Mutational analysis of a minibinder against an ASCH domain-containing protein

Target sequence: MNEQIKQYWHEFCQKHNLDYETPVEAWAFGATQKDADELASLVDKGIKTATTSAYELYSKDETVPKTGEWSIILDGNQQPVCVIRECCVEIIPYNLISKEHAYHEGEGDRSYEHWRRVHDDFFTREYKEVGKEFYPQAPMVCEVFEKVE

Starting binder sequence: MLKIKGDKIMIAEVQDIVVLIDEKTGYATIIEEDEFKKIVEDIDTEKAYEALQNLNIYGYGASPEEVEEVKEKFYNVLKNHKEEILKYVS

All structures and effects described here came from computation, not from experiment.

(1) A28S changed a residue in binder strand 4 that lay against target Q137. One would expect this variant to bind more tightly than the starting design, and it became the reference. Serine kept the Q137 contact. Its small polar side chain may suit the neighboring glutamine, although no new hydrogen bond appeared to account for the gain.

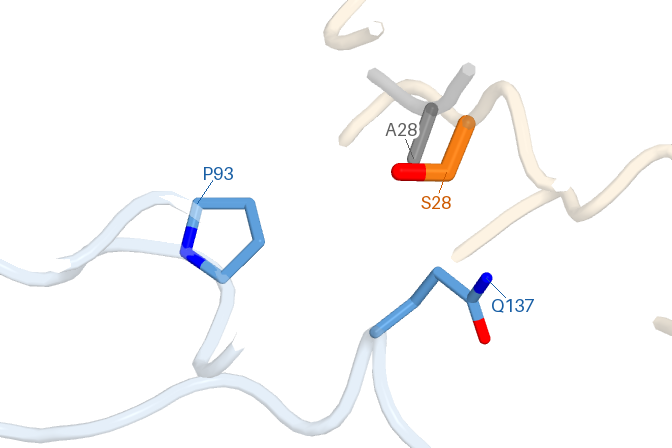
A28S near target P93 and Q137, with the old side chain gray, the new one orange and target residues blue. Each close-up shows one of several predicted models, with close polar atoms joined by dashes; the description keeps to bonds found in a majority of the models.

(2) I17F+Y60I altered binder I17, which rested on target Y55 and P139 from strand 3, and the binder's loop residue Y60, which grazed target L96. The pair was predicted to reduce affinity greatly relative to the reference. No reliable binding mode emerged. Phenylalanine may have been too bulky at position 17, but the two effects could not be separated.

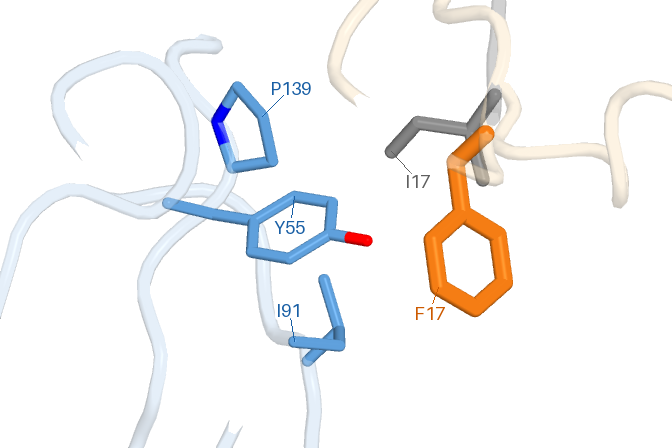
I17F with target Y55, I91 and P139.

(3) V14I enlarged a valine in binder strand 2 that contacted target Y55, E56 and P139. When it was introduced into the reference, predicted binding was greatly weakened. Isoleucine touched the same residues, but neighboring binder Q15 lost its hydrogen bonds to the backbone of target Y55 and E56. The extra carbon probably nudged that loop out of position.

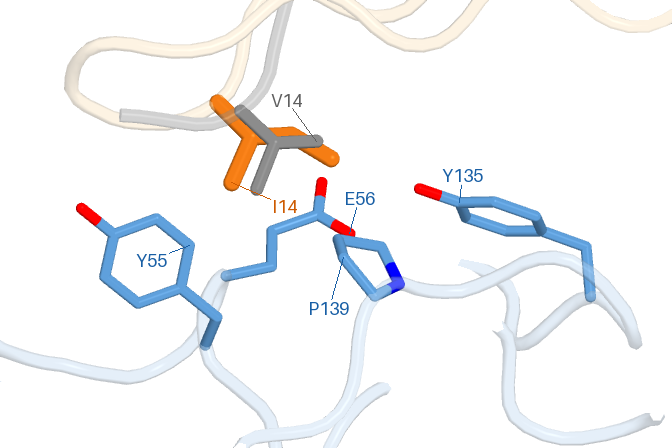
V14I with target Y55, E56, Y135 and P139.

(4) V14E placed an acidic side chain at the same binder site, where valine met target Y55, E56 and P139. Modelled binding was sharply diminished relative to the reference, and the complex could not be placed with confidence. Glutamate is longer than valine, and its charge would plausibly be unwelcome beside target E56 and the nonpolar rings.

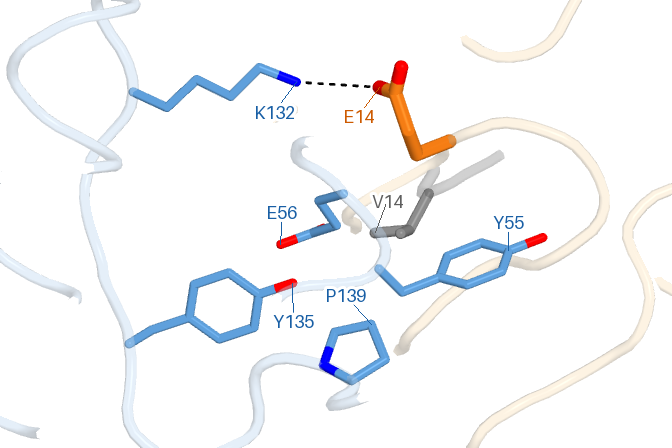
V14E with target Y55, E56, K132, Y135 and P139.

(5) M1L+V14L replaced the binder's N-terminal methionine, which lay on target Y135, and again the valine facing target Y55, E56 and P139. Computed affinity fell far below that of the reference. No dependable pose was found. Crowding at position 14 would fit the two preceding variants, though M1L may also have contributed.

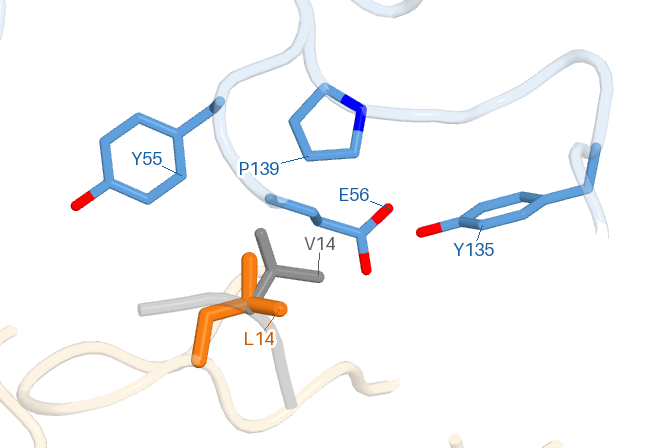
V14L with target Y55, E56, Y135 and P139.

(6) I30M changed a residue in binder strand 4 that contacted target P93. The binder was predicted to engage the target about as readily as before, and the reference was retained. Methionine reached target I91 and P139 as well as P93. The cost of ordering a flexible side chain may have offset the wider nonpolar contact.

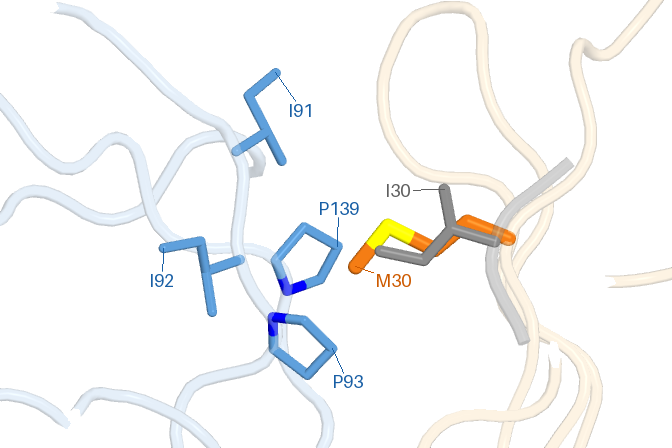
I30M with target I91, I92, P93 and P139.

(7) Q15Y+S28L replaced binder Q15, a loop residue that lay on target Y55 and hydrogen-bonded to the backbone of target Y55, E56 and Y58, and binder S28, next to target Q137. One would expect this variant to bind far more weakly than the reference. Its position on the target was uncertain. Tyrosine could have disrupted the backbone bonds, or leucine could have crowded Q137.

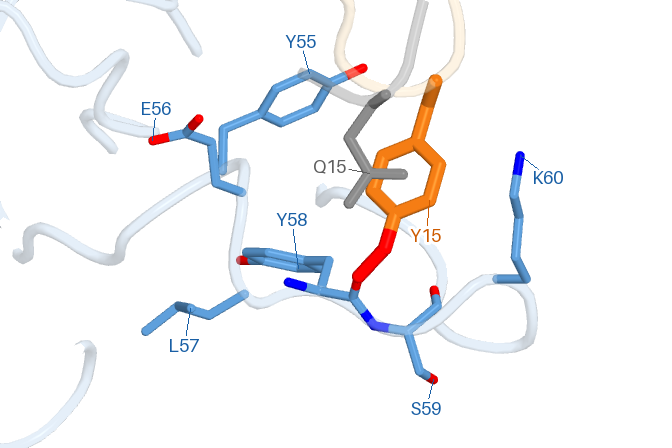
Q15Y with target Y55, E56, L57, Y58, S59 and K60.

(8) S28G removed the binder side chain that rested against target Q137. It was predicted to reduce affinity substantially relative to the reference. Glycine only brushed target L96, and the interface shifted: binder M10 met target Q137 and binder I30 met target I91 and I92. Meanwhile, binder M1 left target Y135, and binder Q15 lost its bonds to the backbone of target Y55 and Y58. A small side chain at position 28 probably helped seat the binder or stiffen its strand.

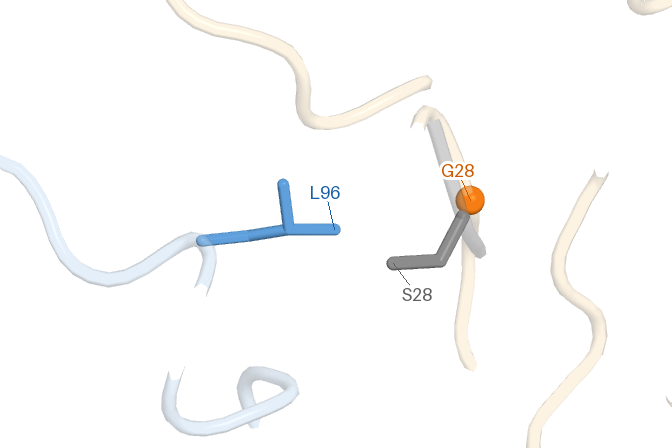
S28G with target L96, the old binder being laid onto the new pose.

(9) Q15F+G59I changed two binder loop residues: the glutamine bonded to the backbone of target Y55, E56 and Y58, and a glycine in marginal contact with target L96. With both introduced into the reference, predicted binding was severely weakened. No convincing complex resulted. Phenylalanine has no side-chain hydrogen-bond donor, and isoleucine restricts a loop more than glycine does, so either could have been responsible.

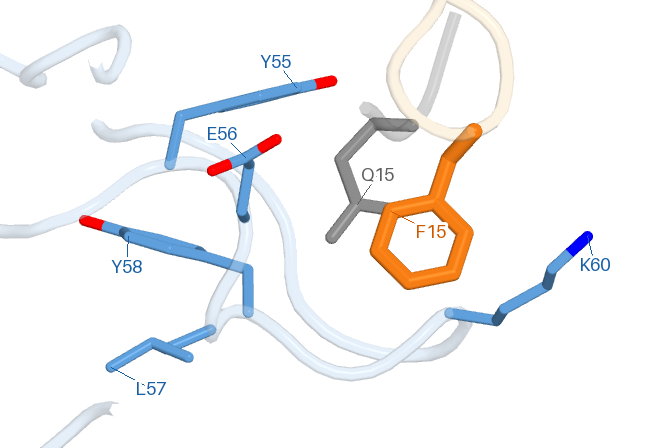
Q15F with target Y55, E56, L57, Y58 and K60.

(10) S28Y put an aromatic ring in binder strand 4, where serine contacted target Q137. Modelled binding was greatly diminished relative to the reference, with no reliable pose. The site probably lacked room for the ring. Together with the glycine result, this suggested a narrow range of acceptable sizes.

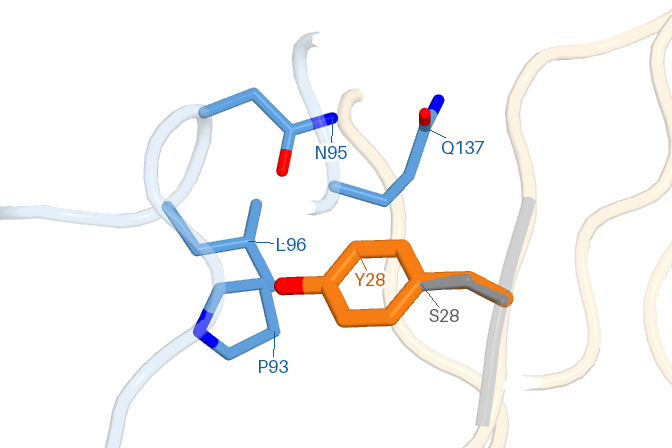
S28Y laid onto the earlier design's pose, with target P93, N95, L96 and Q137.

(11) Q15A+I17V shortened binder Q15, which bonded to the backbone of target Y55, E56 and Y58, and binder I17, which lay on target Y55 and P139. Computed affinity decreased steeply from the reference. The binding mode was unresolved. Alanine gave up side-chain hydrogen bonding and valine offered less nonpolar surface, but this pair could not show which mattered.

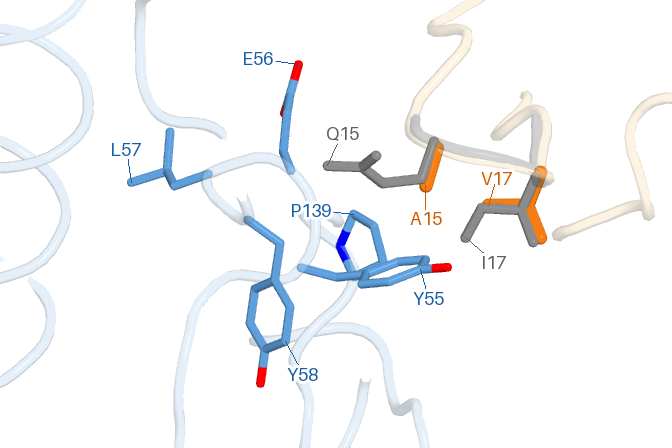
Q15A+I17V laid onto the earlier design's pose, with target Y55, E56, L57, Y58 and P139.

(12) I17V alone removed one carbon from the strand 3 binder residue touching target Y55 and P139. The binder was predicted to engage the target far less readily than the reference, again without a trustworthy pose. Isoleucine's full reach therefore seemed important. This mutation could by itself account for the preceding result, leaving the effect of Q15A unknown.

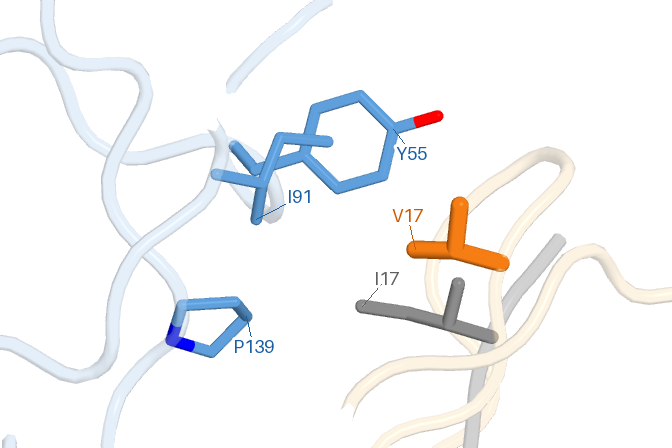
I17V with target Y55, I91 and P139.

(13) Q15H+Y58L replaced binder Q15, bonded to the backbone of target Y55, E56 and Y58, and the binder's own Y58, a loop residue lying on target P93 and L96. One would expect this variant to bind more tightly than the reference, and it became the new reference. Histidine kept the backbone bonds to target Y55 and Y58, lost the one to E56, and lay against both tyrosines. Leucine retained only the P93 contact. Elsewhere, binder K3 formed a salt bridge with target E133, and binder Y60 hydrogen-bonded to the backbone of target L96. Histidine may have suited the site as a compact ring that still donates hydrogen bonds, while leucine may have let its loop settle differently. Neither mutation could be credited alone.

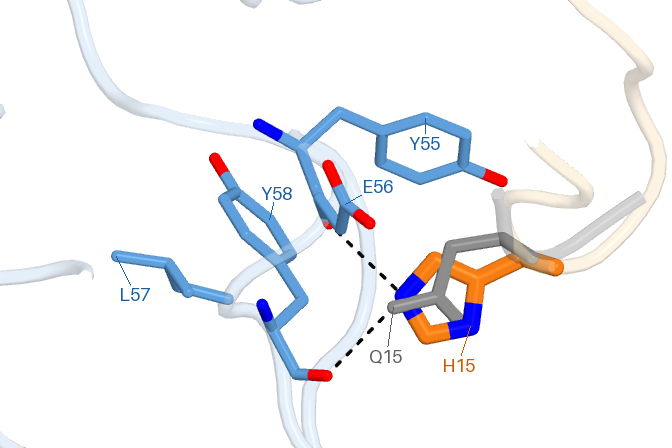
Q15H with target Y55, E56, L57 and Y58.

(14) I17V was next made in the new reference, where binder I17 still contacted target Y55 and P139. It was predicted to reduce affinity, though less severely than in the earlier background. Valine made only glancing contact with Y55 and none with P139, supporting the inference that it was too short for this site.

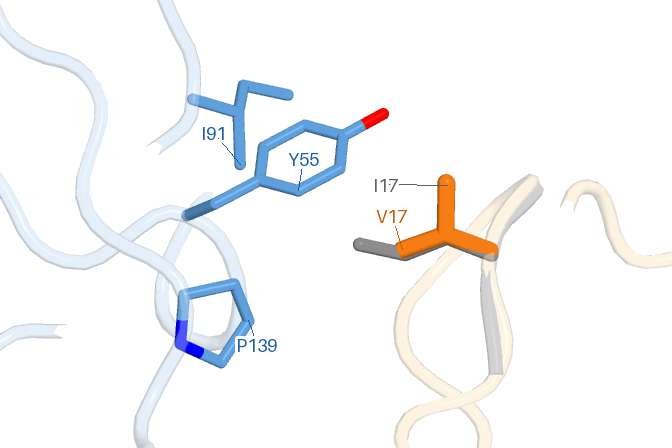
I17V in the Q15H+Y58L background, with target Y55, I91 and P139.

(15) L58M changed the binder loop residue resting on target P93. When it was introduced, predicted binding was essentially unchanged, and the reference was kept. Methionine touched both P93 and target L96, suggesting that reaching L96 from this position added little.

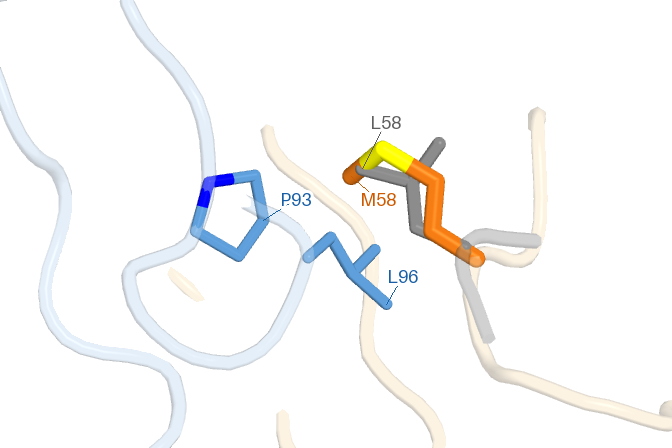
L58M with target P93 and L96.

(16) A12G removed a methyl group in binder strand 2 that lightly touched target Y135. Modelled binding was diminished relative to the reference. Glycine made no persistent target contact, and the salt bridge between binder K3 and target E133 disappeared. Glycine may have loosened the sheet, affecting K3 in strand 1 indirectly.

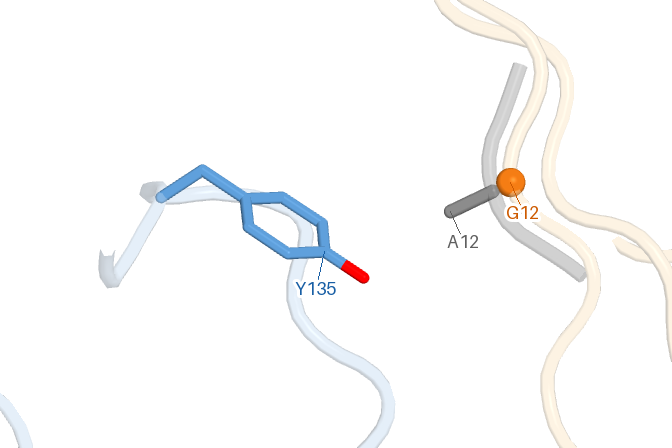
A12G with target Y135.

The best design overall was variant 13, carrying A28S+Q15H+Y58L. It was predicted to bind far better than the starting design, with a confidently modelled interface.

Final binder sequence: MLKIKGDKIMIAEVHDIVVLIDEKTGYSTIIEEDEFKKIVEDIDTEKAYEALQNLNILGYGASPEEVEEVKEKFYNVLKNHKEEILKYVS

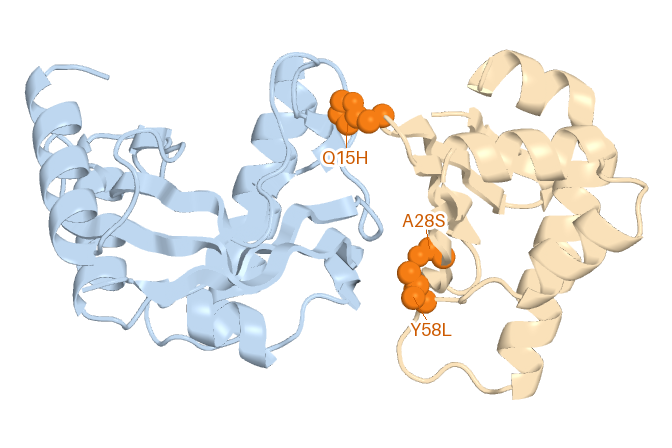
The final complex, with the target pale blue, the binder pale orange and side chains that differ from the start as orange spheres.

The predictions favored closely fitted nonpolar side chains against target Y55 and P139, namely valine at binder position 14 and isoleucine at 17. Beside these, they favored a hydrogen-bond donor at 15 directed at the target backbone, with histidine in the best design. Next to target Q137, they favored a small side chain at 28, preferably serine. The surface around target P93 was more permissive, accepting isoleucine or methionine at binder position 30 and leucine or methionine at 58.

The final model also drew on hydrogen bonds from binder D16, the G26 backbone and Y60 to target Y55, Q137 and L96, respectively, and on the salt bridge from binder K3 to target E133. Binder M1, V19 and I21 added packing across target Y135, Q137 and P139. Most of these positions were never varied, so their individual value remained unknown. On the binder, the predictions argued against added bulk or negative charge at 14, shortening at 17, a large ring at 28, and glycine at 12 or 28.